The target is a UpxY family transcription antiterminator from Bacteroidales. The site considered here is a helical face and the loops beside it, which together present a mixture of nonpolar and charged side chains to a nanobody (VHH).

Target sequence: MDPNADKQWFAIRVTYSRELTVKAYFEASSIECFVPMRYTLKIQRGKKRRVLEPVIHNLLFVHISKTELDRIKTTMGIRLPIRYMMQTDNGKRIPIVVPDDQMRHFMAVTATYDEQLLYLDPAEINFQQGDLVRITQGIFTGVVGRFLRIKGGRSRRVVVSVQGVMAVATAALPASFVEKIE

Starting nanobody sequence: QVQLVESGGGLVQAGGSLRLSCAASGNISSNYIVGWYRQTPGSQRELVATIANGELFYAGNTNYVDSVKGRFTISGDNAKNTVYLQMSSLKPEDTAVYYCNLLQDDPKREILTSYWGQGTQVTVSS

Here is the predicted structure of the unmutated complex.
């Protein structure tokens, strides 16, 4: 047992499209984790079928201390093919850590499985364009994010990102469904 | 090579009990985790309980999610290659398809491999 319970959300690359297997391992070890999932339409044997699958393969978020995750990586080795996603901070490469509030709002939006959700590359979004808002009506009530237009769209959406890893936009929402946060 | 078959589901009144079984056939590793998961339409499968064997696994021998602690018990019978989920004090929110998952070493590659059963329906009437 790790005496330091200072858990953080890490973004993890998983080799060989094993993110759901890795999720099962963490869950069985009582470690909180998340794989963003969505329904997609697939044609199997000539018929359309809705399939729930990862939004981005080889990606998993895990809520754990760095010390404990490093111990797991060492102990499991190639059996659990994971590595930290890294970012550059002042010339140093450090693991990406997602702030708890970003992760909470991201999970709340993705867990609706709303077919109108858009999954976006954060690098393509001008977050300064939109106000910081709270959604007050509908299935996304309580979610906080940036209220802005996505390139090519006419209506504004609330966009939530997870520390440069990925972003999700709600369905288009009228301004009456949001309140600005000062 | 591994197959899992769940059984024991059915309709039960709130407050009642059911015992689910997960029978495994094929080559079972000395290092494994068996988990019971459940799923309602439109949601991801969620973990319910696990039982582990072998020194490679972090969480010890058994684990439960908070919503079922004190009500569900996971156990194994190695002689029958079977894992059980004893469910007591059942609630309508326990209604779901229950799936058995086996996570073990791939005998050829030393990478963890996951196997799933077909699922068994549990319905708890109020």
């Amino acid at each position: 047992m790790d005496p330091n319970a200072d858990k953080q959300w890490f973004a993890i690359r998983v080799t060989y499209s094993r993110e759901l297997t890795v999720k099962a391992y963490f869950e069985a070890s009582s470690i909180e984790c998340f794989v963003p999932m969505r329904y997609t339409l697939k044609i199997q044997r000539g018929k359309k079928r809705r399939v729930l699958e990862p939004v981005i393969h080889n990606l998993l978020f895990v809520h754990i201390s760095k010390t404990e995750l490093d111990r797991i990586k060492t102990t499991m080795g190639i059996r659990l093919p994971i590595r930290y996603m890294m970012q550059t901070d002042n010339g140093k490469r450090i693991p990406i850590v997602v702030p708890d509030d970003q992760m909470r709002h991201f999970m709340a939006v993705t867990a609706t499985y709303d077919e109108q959700l858009l999954y976006l590359d954060p690098a393509e979004i001008n977050f300064q364009q939109g106000d910081l808002v709270r959604i007050t009506q509908g299935i996304f009530t309580g979610v906080v994010g940036r209220f802005l237009r996505i390139k090519g769209g006419r209506s504004r959406r609330v966009v939530v990102s997870v520390q440069g890893v990925m972003a999700v936009a709600t369905a288009a929402l009228p301004a009456s469904f949001v309140e600005k946060i000062e | 090579q591994v197959q899992l078959v769940e059984s024991g589901g059915g309709l039960v009144q709130a407050g009642g009990s059911l015992r689910l079984s997960c029978a495994a056939s094929g080559n079972i590793s000395s290092n494994y985790i068996v988990g019971w998961y459940r799923q309602t339409p439109g949601s991801q499968r969620e973990l319910v309980a696990t039982i582990a064997n072998g020194e490679l696994f972090y969480a010890g021998n058994t684990n439960y999610v908070d919503s079922v602690k004190g009500r569900f018990t996971i156990s194994g019978d190695n002689a029958k290659n079977t894992v059980y989920l004893q469910m007591s004090s059942l609630k309508p929110e326990d209604t779901a398809v229950y799936y058995c998952n086996l996570l073990q070493d791939d005998p050829k590659r030393e990478i963890l491999t996951s196997y799933w059963g077909q699922g068994t329906q549990v319905t708890v009437s109020s």

Residues are numbered sequentially along each chain, not by an antibody scheme. All structures and binding effects described here are computed predictions, not experimental measurements.

In the starting design, CDR3 lies against the target's Tyr16, Arg18, Tyr25 and the stretch from Met76 to Pro81. CDR2 meets the surface around target Ala28, and framework Gln44 reaches target Met37, Leu52 and Tyr113. Each round mutates the best design so far, called the parent, and is judged against it.

Round 1 introduces T50P/I111F, and computed binding goes up. In CDR2, Pro50 rests on target Ala28 as threonine did. In CDR3, Phe111 keeps the isoleucine's contacts with target Tyr16 and Pro81 and trades Arg18 and Arg79 for Ile78. Elsewhere, binder Tyr58 gains target Arg71 and Ile72, while binder Asn63 loses its hydrogen bond to the Ala28 backbone. An aromatic ring plausibly suits the nonpolar patch around Pro81, but neither mutation is tested alone. Both are carried forward.

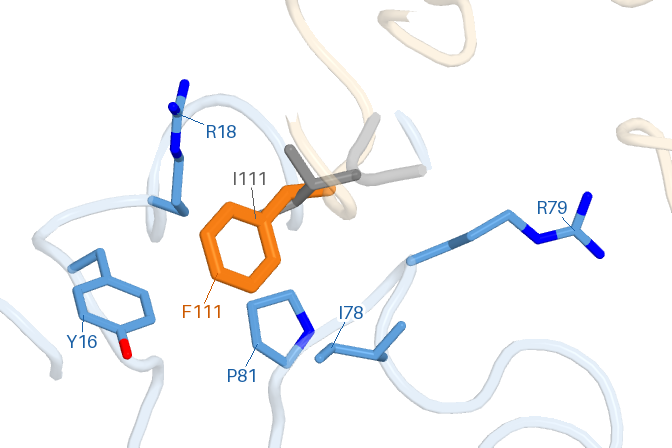
I111F beside target Tyr16, Arg18, Ile78, Arg79 and Pro81, with the old side chain gray, the new one orange and target residues blue. Throughout, dashed lines are the polar contacts of just the one model drawn; some don't hold up in repeat predictions, and the text doesn't count them.

With L56V/F111L, round 2 gives what is expected to be a much weaker binder. Leu56 in CDR2 sits against target Arg79, whereas the shorter valine only grazes it and Met76. Leu111 retains target Tyr16 and Pro81 but gives up Ile78, and binder Tyr58 loses target Arg71, Ile72 and a hydrogen bond to Glu68. Shrinking both side chains may loosen both loops, and the parent is retained.

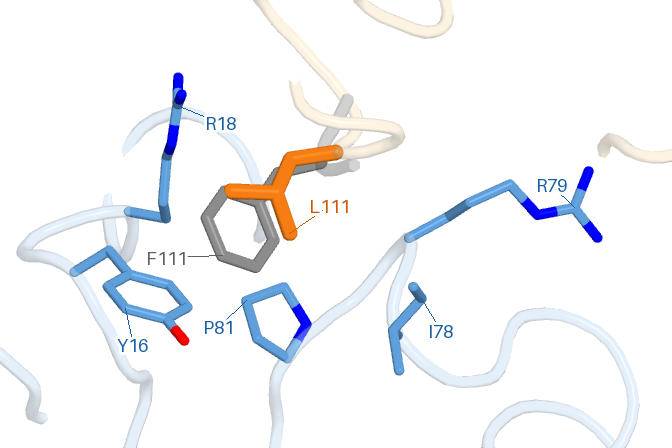
F111L among target Tyr16, Arg18, Ile78, Arg79 and Pro81.

Round 3 makes the single CDR3 mutation E110V, and computed binding falls sharply. The parent's Glu110 lies against target Ile78, but the variant cannot be placed reliably on the target. Valine would seem a reasonable neighbour for isoleucine, so this contact does not explain the loss. The mutation is dropped.

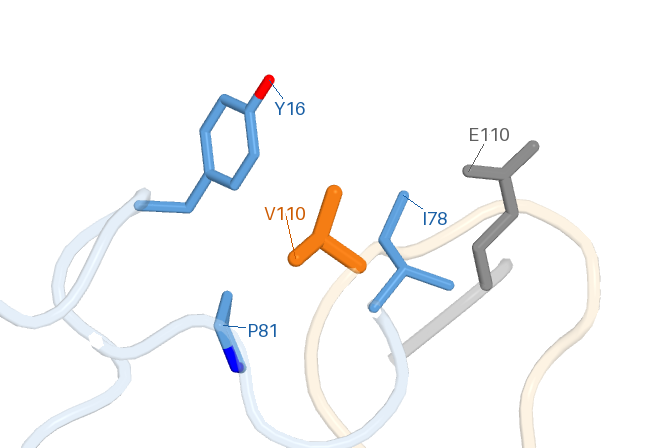
E110V laid onto the parent's pose, near target Tyr16, Ile78 and Pro81.

The round 4 variant, F57I/L112H, is expected to be a far weaker binder. In the parent, Phe57 touches target Ala28, while Leu112 nestles among target Tyr25, Met76, Arg79 and Leu80 and makes a backbone-to-backbone hydrogen bond with Arg79. The variant has no well-defined binding mode and is discarded. A polar imidazole probably fits the leucine's largely nonpolar surroundings poorly, although removing the ring at position 57 may also contribute.

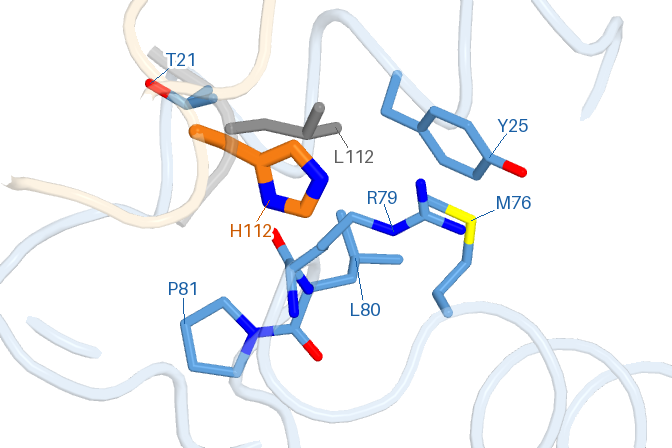
L112H laid onto the parent's pose, with target Thr21, Tyr25, Met76, Arg79, Leu80 and Pro81.

In round 5, S114T sends computed binding steeply down. Ser114 in CDR3 contacts target Thr21, and with threonine in its place the modelled complex becomes uncertain. The mutation keeps the hydroxyl and adds only a methyl group, and the contacts offer no reason for so large an effect. The parent stands.

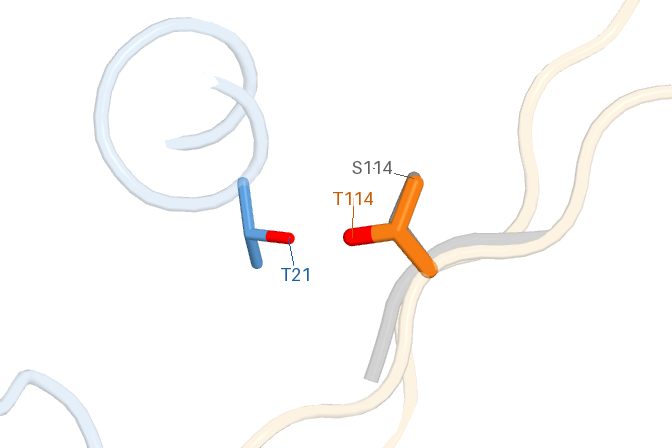
S114T superimposed on the parent's pose, next to target Thr21.

Round 6 tries S114I at the same position, and the result is expected to be a stronger binder. Where serine contacted target Thr21, isoleucine lightly brushes Thr21 and Ala24, and binder Tyr58 gains a contact with target Tyr25. A wholly nonpolar side chain may suit this part of the helix better than one bearing a hydroxyl, though such light contact is thin evidence. Ile114 joins the parent.

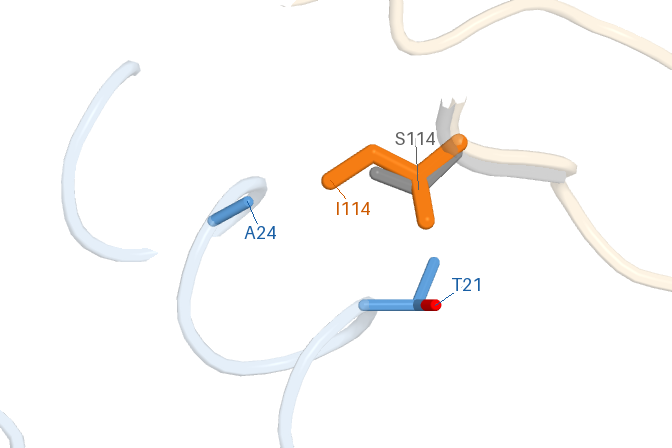
S114I beside target Thr21 and Ala24.

Round 7 tests L56Y/D105Y, and computed binding drops a long way. In the parent, the backbone of Leu56 hydrogen-bonds to target Tyr25, and Asp105 in CDR3 forms a salt bridge with target Arg79. No trustworthy arrangement emerges for the variant, which is set aside. The salt bridge is necessarily gone, but difficulty in housing two bulky rings could account for the result instead.

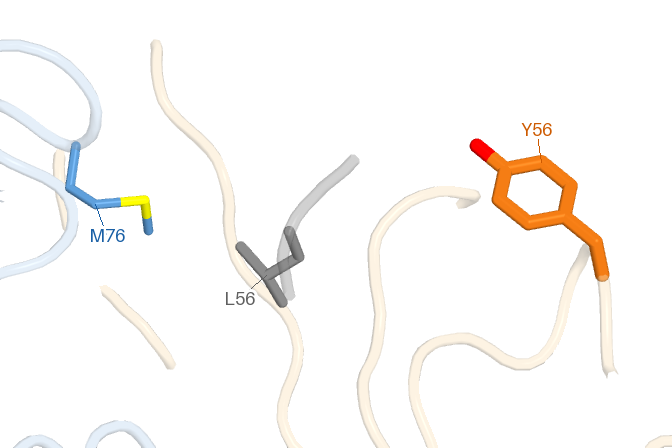
L56Y laid onto the parent's pose, near target Met76.

L103H/E110L, in round 8, is expected to make a much weaker binder. The parent's Leu103, in CDR3, leans on target Tyr25, while Glu110 only skims target Ile78 and Arg79. The variant's position is too uncertain for new contacts to be read. Histidine may be a poor substitute for leucine against the tyrosine ring, but its effect cannot be separated from that of Leu110. Neither is kept.

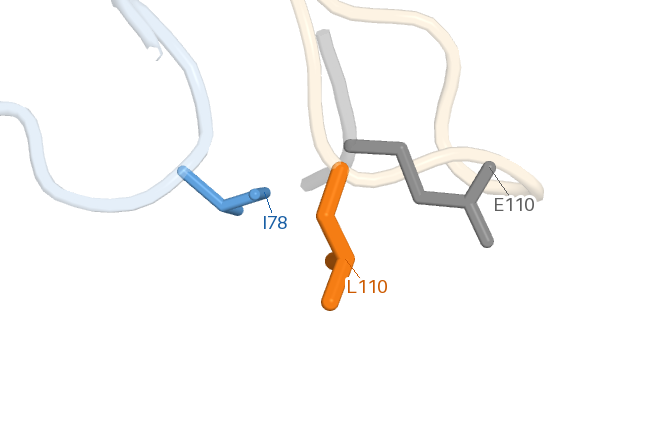
E110L superimposed on the parent's pose, beside target Ile78.

Round 9 alters CDR2 with P50S/Y58N, and computed binding rises. Ser50 touches target Ala28 just as proline did. Tyr58 lay against target Tyr25 and Ile72, with a backbone hydrogen bond to Tyr25, whereas Asn58 makes no lasting contact. Binder Leu56 and Phe57, however, both gain target Met76, while Ile33 in CDR1 loses Tyr25. The pair may let the loop settle with its nonpolar side chains against the methionine. This variant becomes the parent.

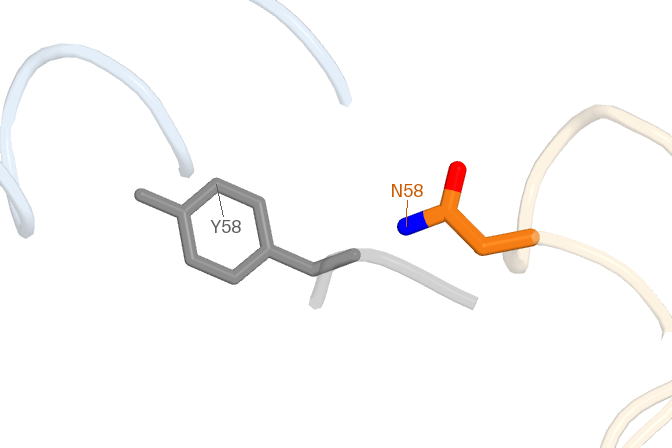
Y58N with the old binder laid onto the new pose, and no target residue near enough to be drawn.

In round 10, L112M lowers computed binding. Methionine preserves the backbone hydrogen bond to target Arg18 and the contacts with Tyr25, Met76 and Arg79, but loses Leu80 and the backbone pairing with Arg79. Since both side chains are nonpolar, shape seems to matter: branched leucine may seat the loop so that the two backbones can meet. Leu112 stays.

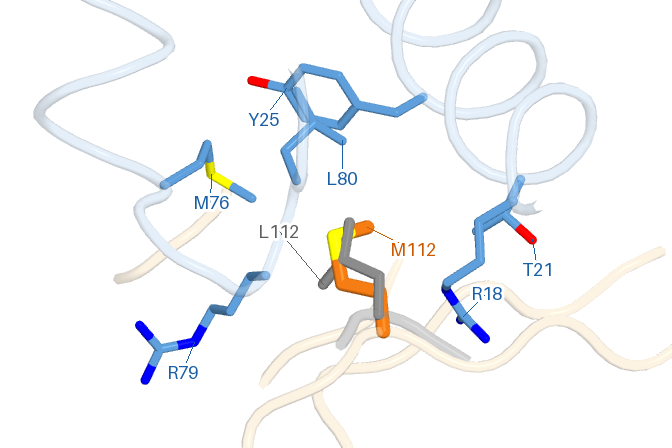
L112M among target Arg18, Thr21, Tyr25, Met76, Arg79 and Leu80.

Round 11 follows with L112N, which is expected to be a far weaker binder. The leucine's contacts with target Tyr25, Met76, Arg79 and Leu80 give way to a complex that cannot be modelled with confidence. Asparagine is close to leucine in size and branching, which suggests that its polar amide is the difficulty, being costly to bury without hydrogen-bond partners. The parent is unchanged.

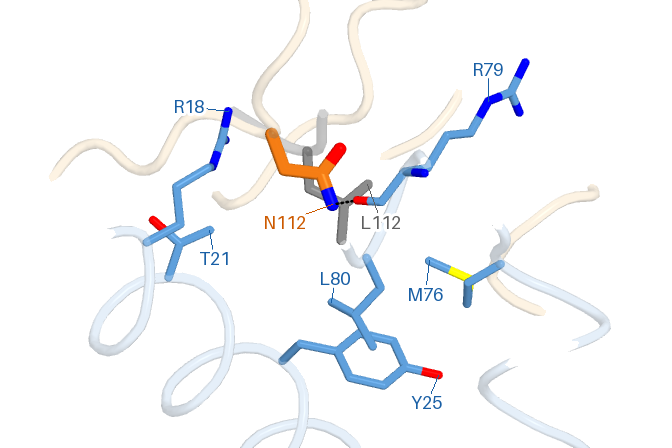
L112N with target Arg18, Thr21, Tyr25, Met76, Arg79 and Leu80.

Round 12 combines F111L/L112A, and computed binding goes down. Leu111 keeps the phenylalanine's contacts with target Tyr16, Arg18 and Pro81 and adds Ile78, and binder Ile33 regains target Tyr25. Ala112 still touches target Arg79 and pairs with its backbone, but loses Tyr25, Met76, Leu80 and the hydrogen bond to Arg18. The space left by alanine is the likelier cause, although the two mutations are not separated. Neither is adopted.

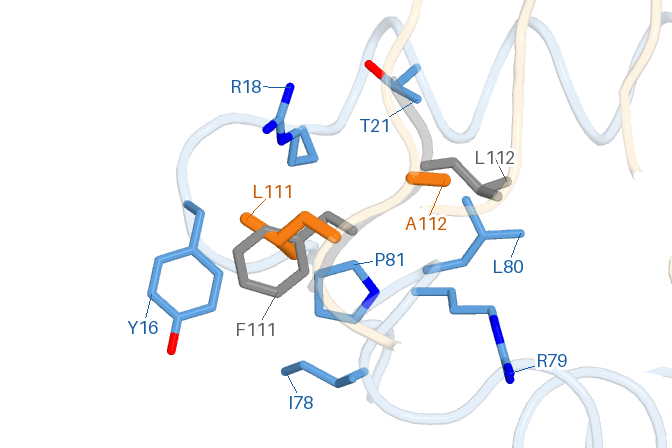
F111L/L112A beside target Tyr16, Arg18, Thr21, Ile78, Arg79, Leu80 and Pro81.

The L103F/E110T variant of round 13 is expected to be a much weaker binder. Phe103 reaches target Thr21 and Ala24 in addition to Tyr25, and Thr110 contacts target Ile78 as glutamate did. Meanwhile, binder Ile33 shifts from target Ala28 to Tyr25, and framework Tyr37 loses its hydrogen bond to target Glu27. The larger ring may gain its contacts by displacing the binder along the helix, though Thr110 could share the blame. The parent remains.

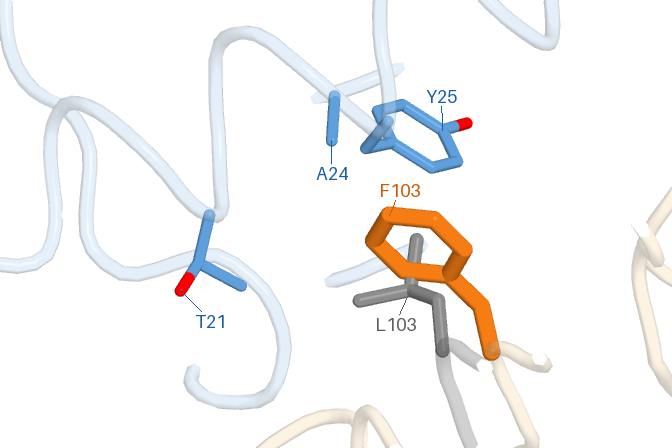
L103F against target Thr21, Ala24 and Tyr25.

Round 14 brings L56Y/L103M, and computed binding goes down markedly. Tyr56 keeps target Arg79 but loses the leucine's contact with Met76, while Met103 adds target Ala24 to Tyr25. The hydrogen bond from binder Tyr37 to target Glu27 again disappears, and binder Leu112 parts from Tyr25. Either replacement could be disturbing neighbours that fit well around leucine, and both are rejected.

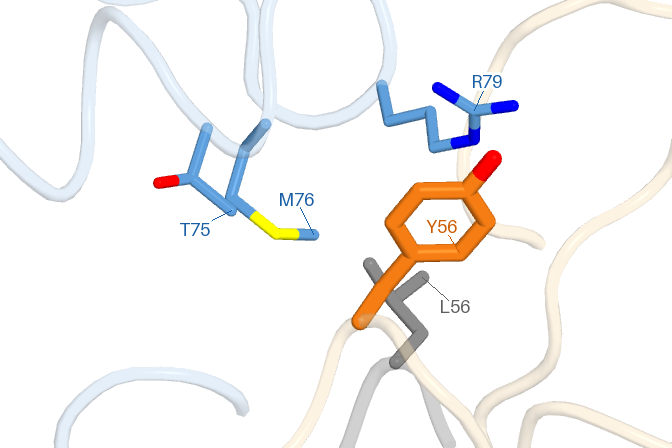
L56Y near target Thr75, Met76 and Arg79.

In round 15, E110P leaves computed binding about the same. Glutamate rests against target Ile78, whereas proline makes only glancing contact with Ile78 and Arg79. The negative charge therefore appears dispensable. Proline's tolerance, set against the large loss with valine, may mean that loop conformation matters more here than direct contact. The parent keeps Glu110.

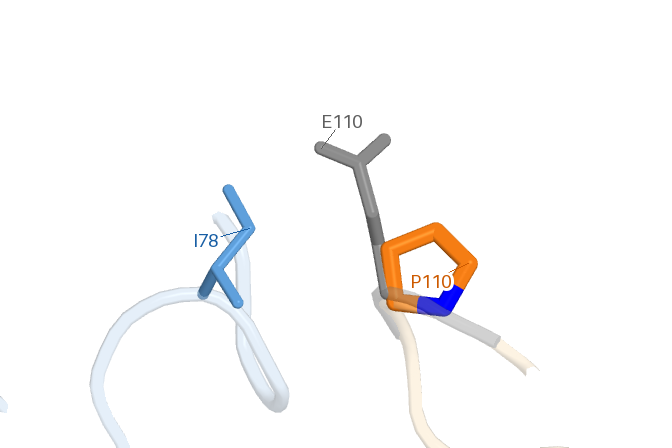
E110P beside target Ile78.

Round 16 introduces D105N/I114L, and computed binding is essentially unchanged. Asn105 stays against target Arg79 without the salt bridge, and Leu114 contacts target Ala24 as well as Thr21. Binder Arg109 comes close to the like-charged target Arg18, and binder Phe111 loses target Tyr16. Either the salt bridge contributes little or added packing at position 114 offsets the losses. The parent is retained.

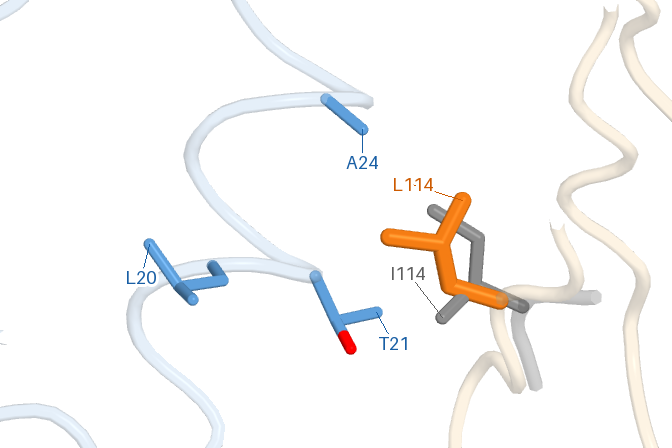
I114L beside target Leu20, Thr21 and Ala24.

The best design overall is that of round 9, which carries T50S/Y58N/I111F/S114I relative to the start. It is expected to be a far stronger binder than the starting nanobody, and its interface is predicted with confidence.

Final nanobody sequence: QVQLVESGGGLVQAGGSLRLSCAASGNISSNYIVGWYRQTPGSQRELVASIANGELFNAGNTNYVDSVKGRFTISGDNAKNTVYLQMSSLKPEDTAVYYCNLLQDDPKREFLTIYWGQGTQVTVSS

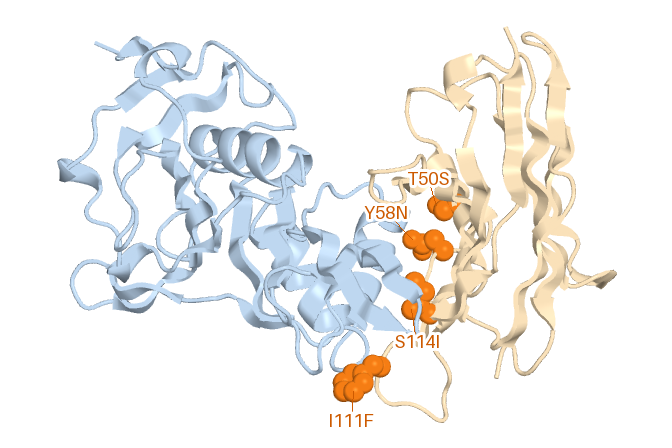
The whole final complex, with the target pale blue, the binder pale orange and side chains that differ from the start as orange spheres.

For this target, the predictions favor a closely fitted nonpolar interface around Tyr25 and the stretch from Met76 to Pro81. The clearest requirement is binder Leu112, which fills the space among target Tyr25, Met76 and Leu80 while pairing with the backbone of Arg79. Around it, the favored design places Phe111 against target Tyr16, Arg18 and Pro81, Leu103 against Tyr25, and Leu56 and Phe57 against Met76, although the evidence for these comes from paired mutations. Binder position 114 does well with an aliphatic side chain, isoleucine or perhaps leucine, near target Thr21. A small residue serves at position 50, and position 58 need not touch the target.

Polar contacts surround this core, with framework Tyr37, Gln44 and Asn63 hydrogen-bonding to target Glu27, Tyr113 and Ser30, respectively. Binder Asp105 forms a salt bridge with target Arg79, but neither its charge nor that of Glu110 appears essential. The predictions argue against polar, smaller or unbranched replacements for Leu112, against valine at 110 and threonine at 114, and, less directly, against larger side chains at 56, 103 and 105. They favor preserving the fit of the core over adding contacts at any one position.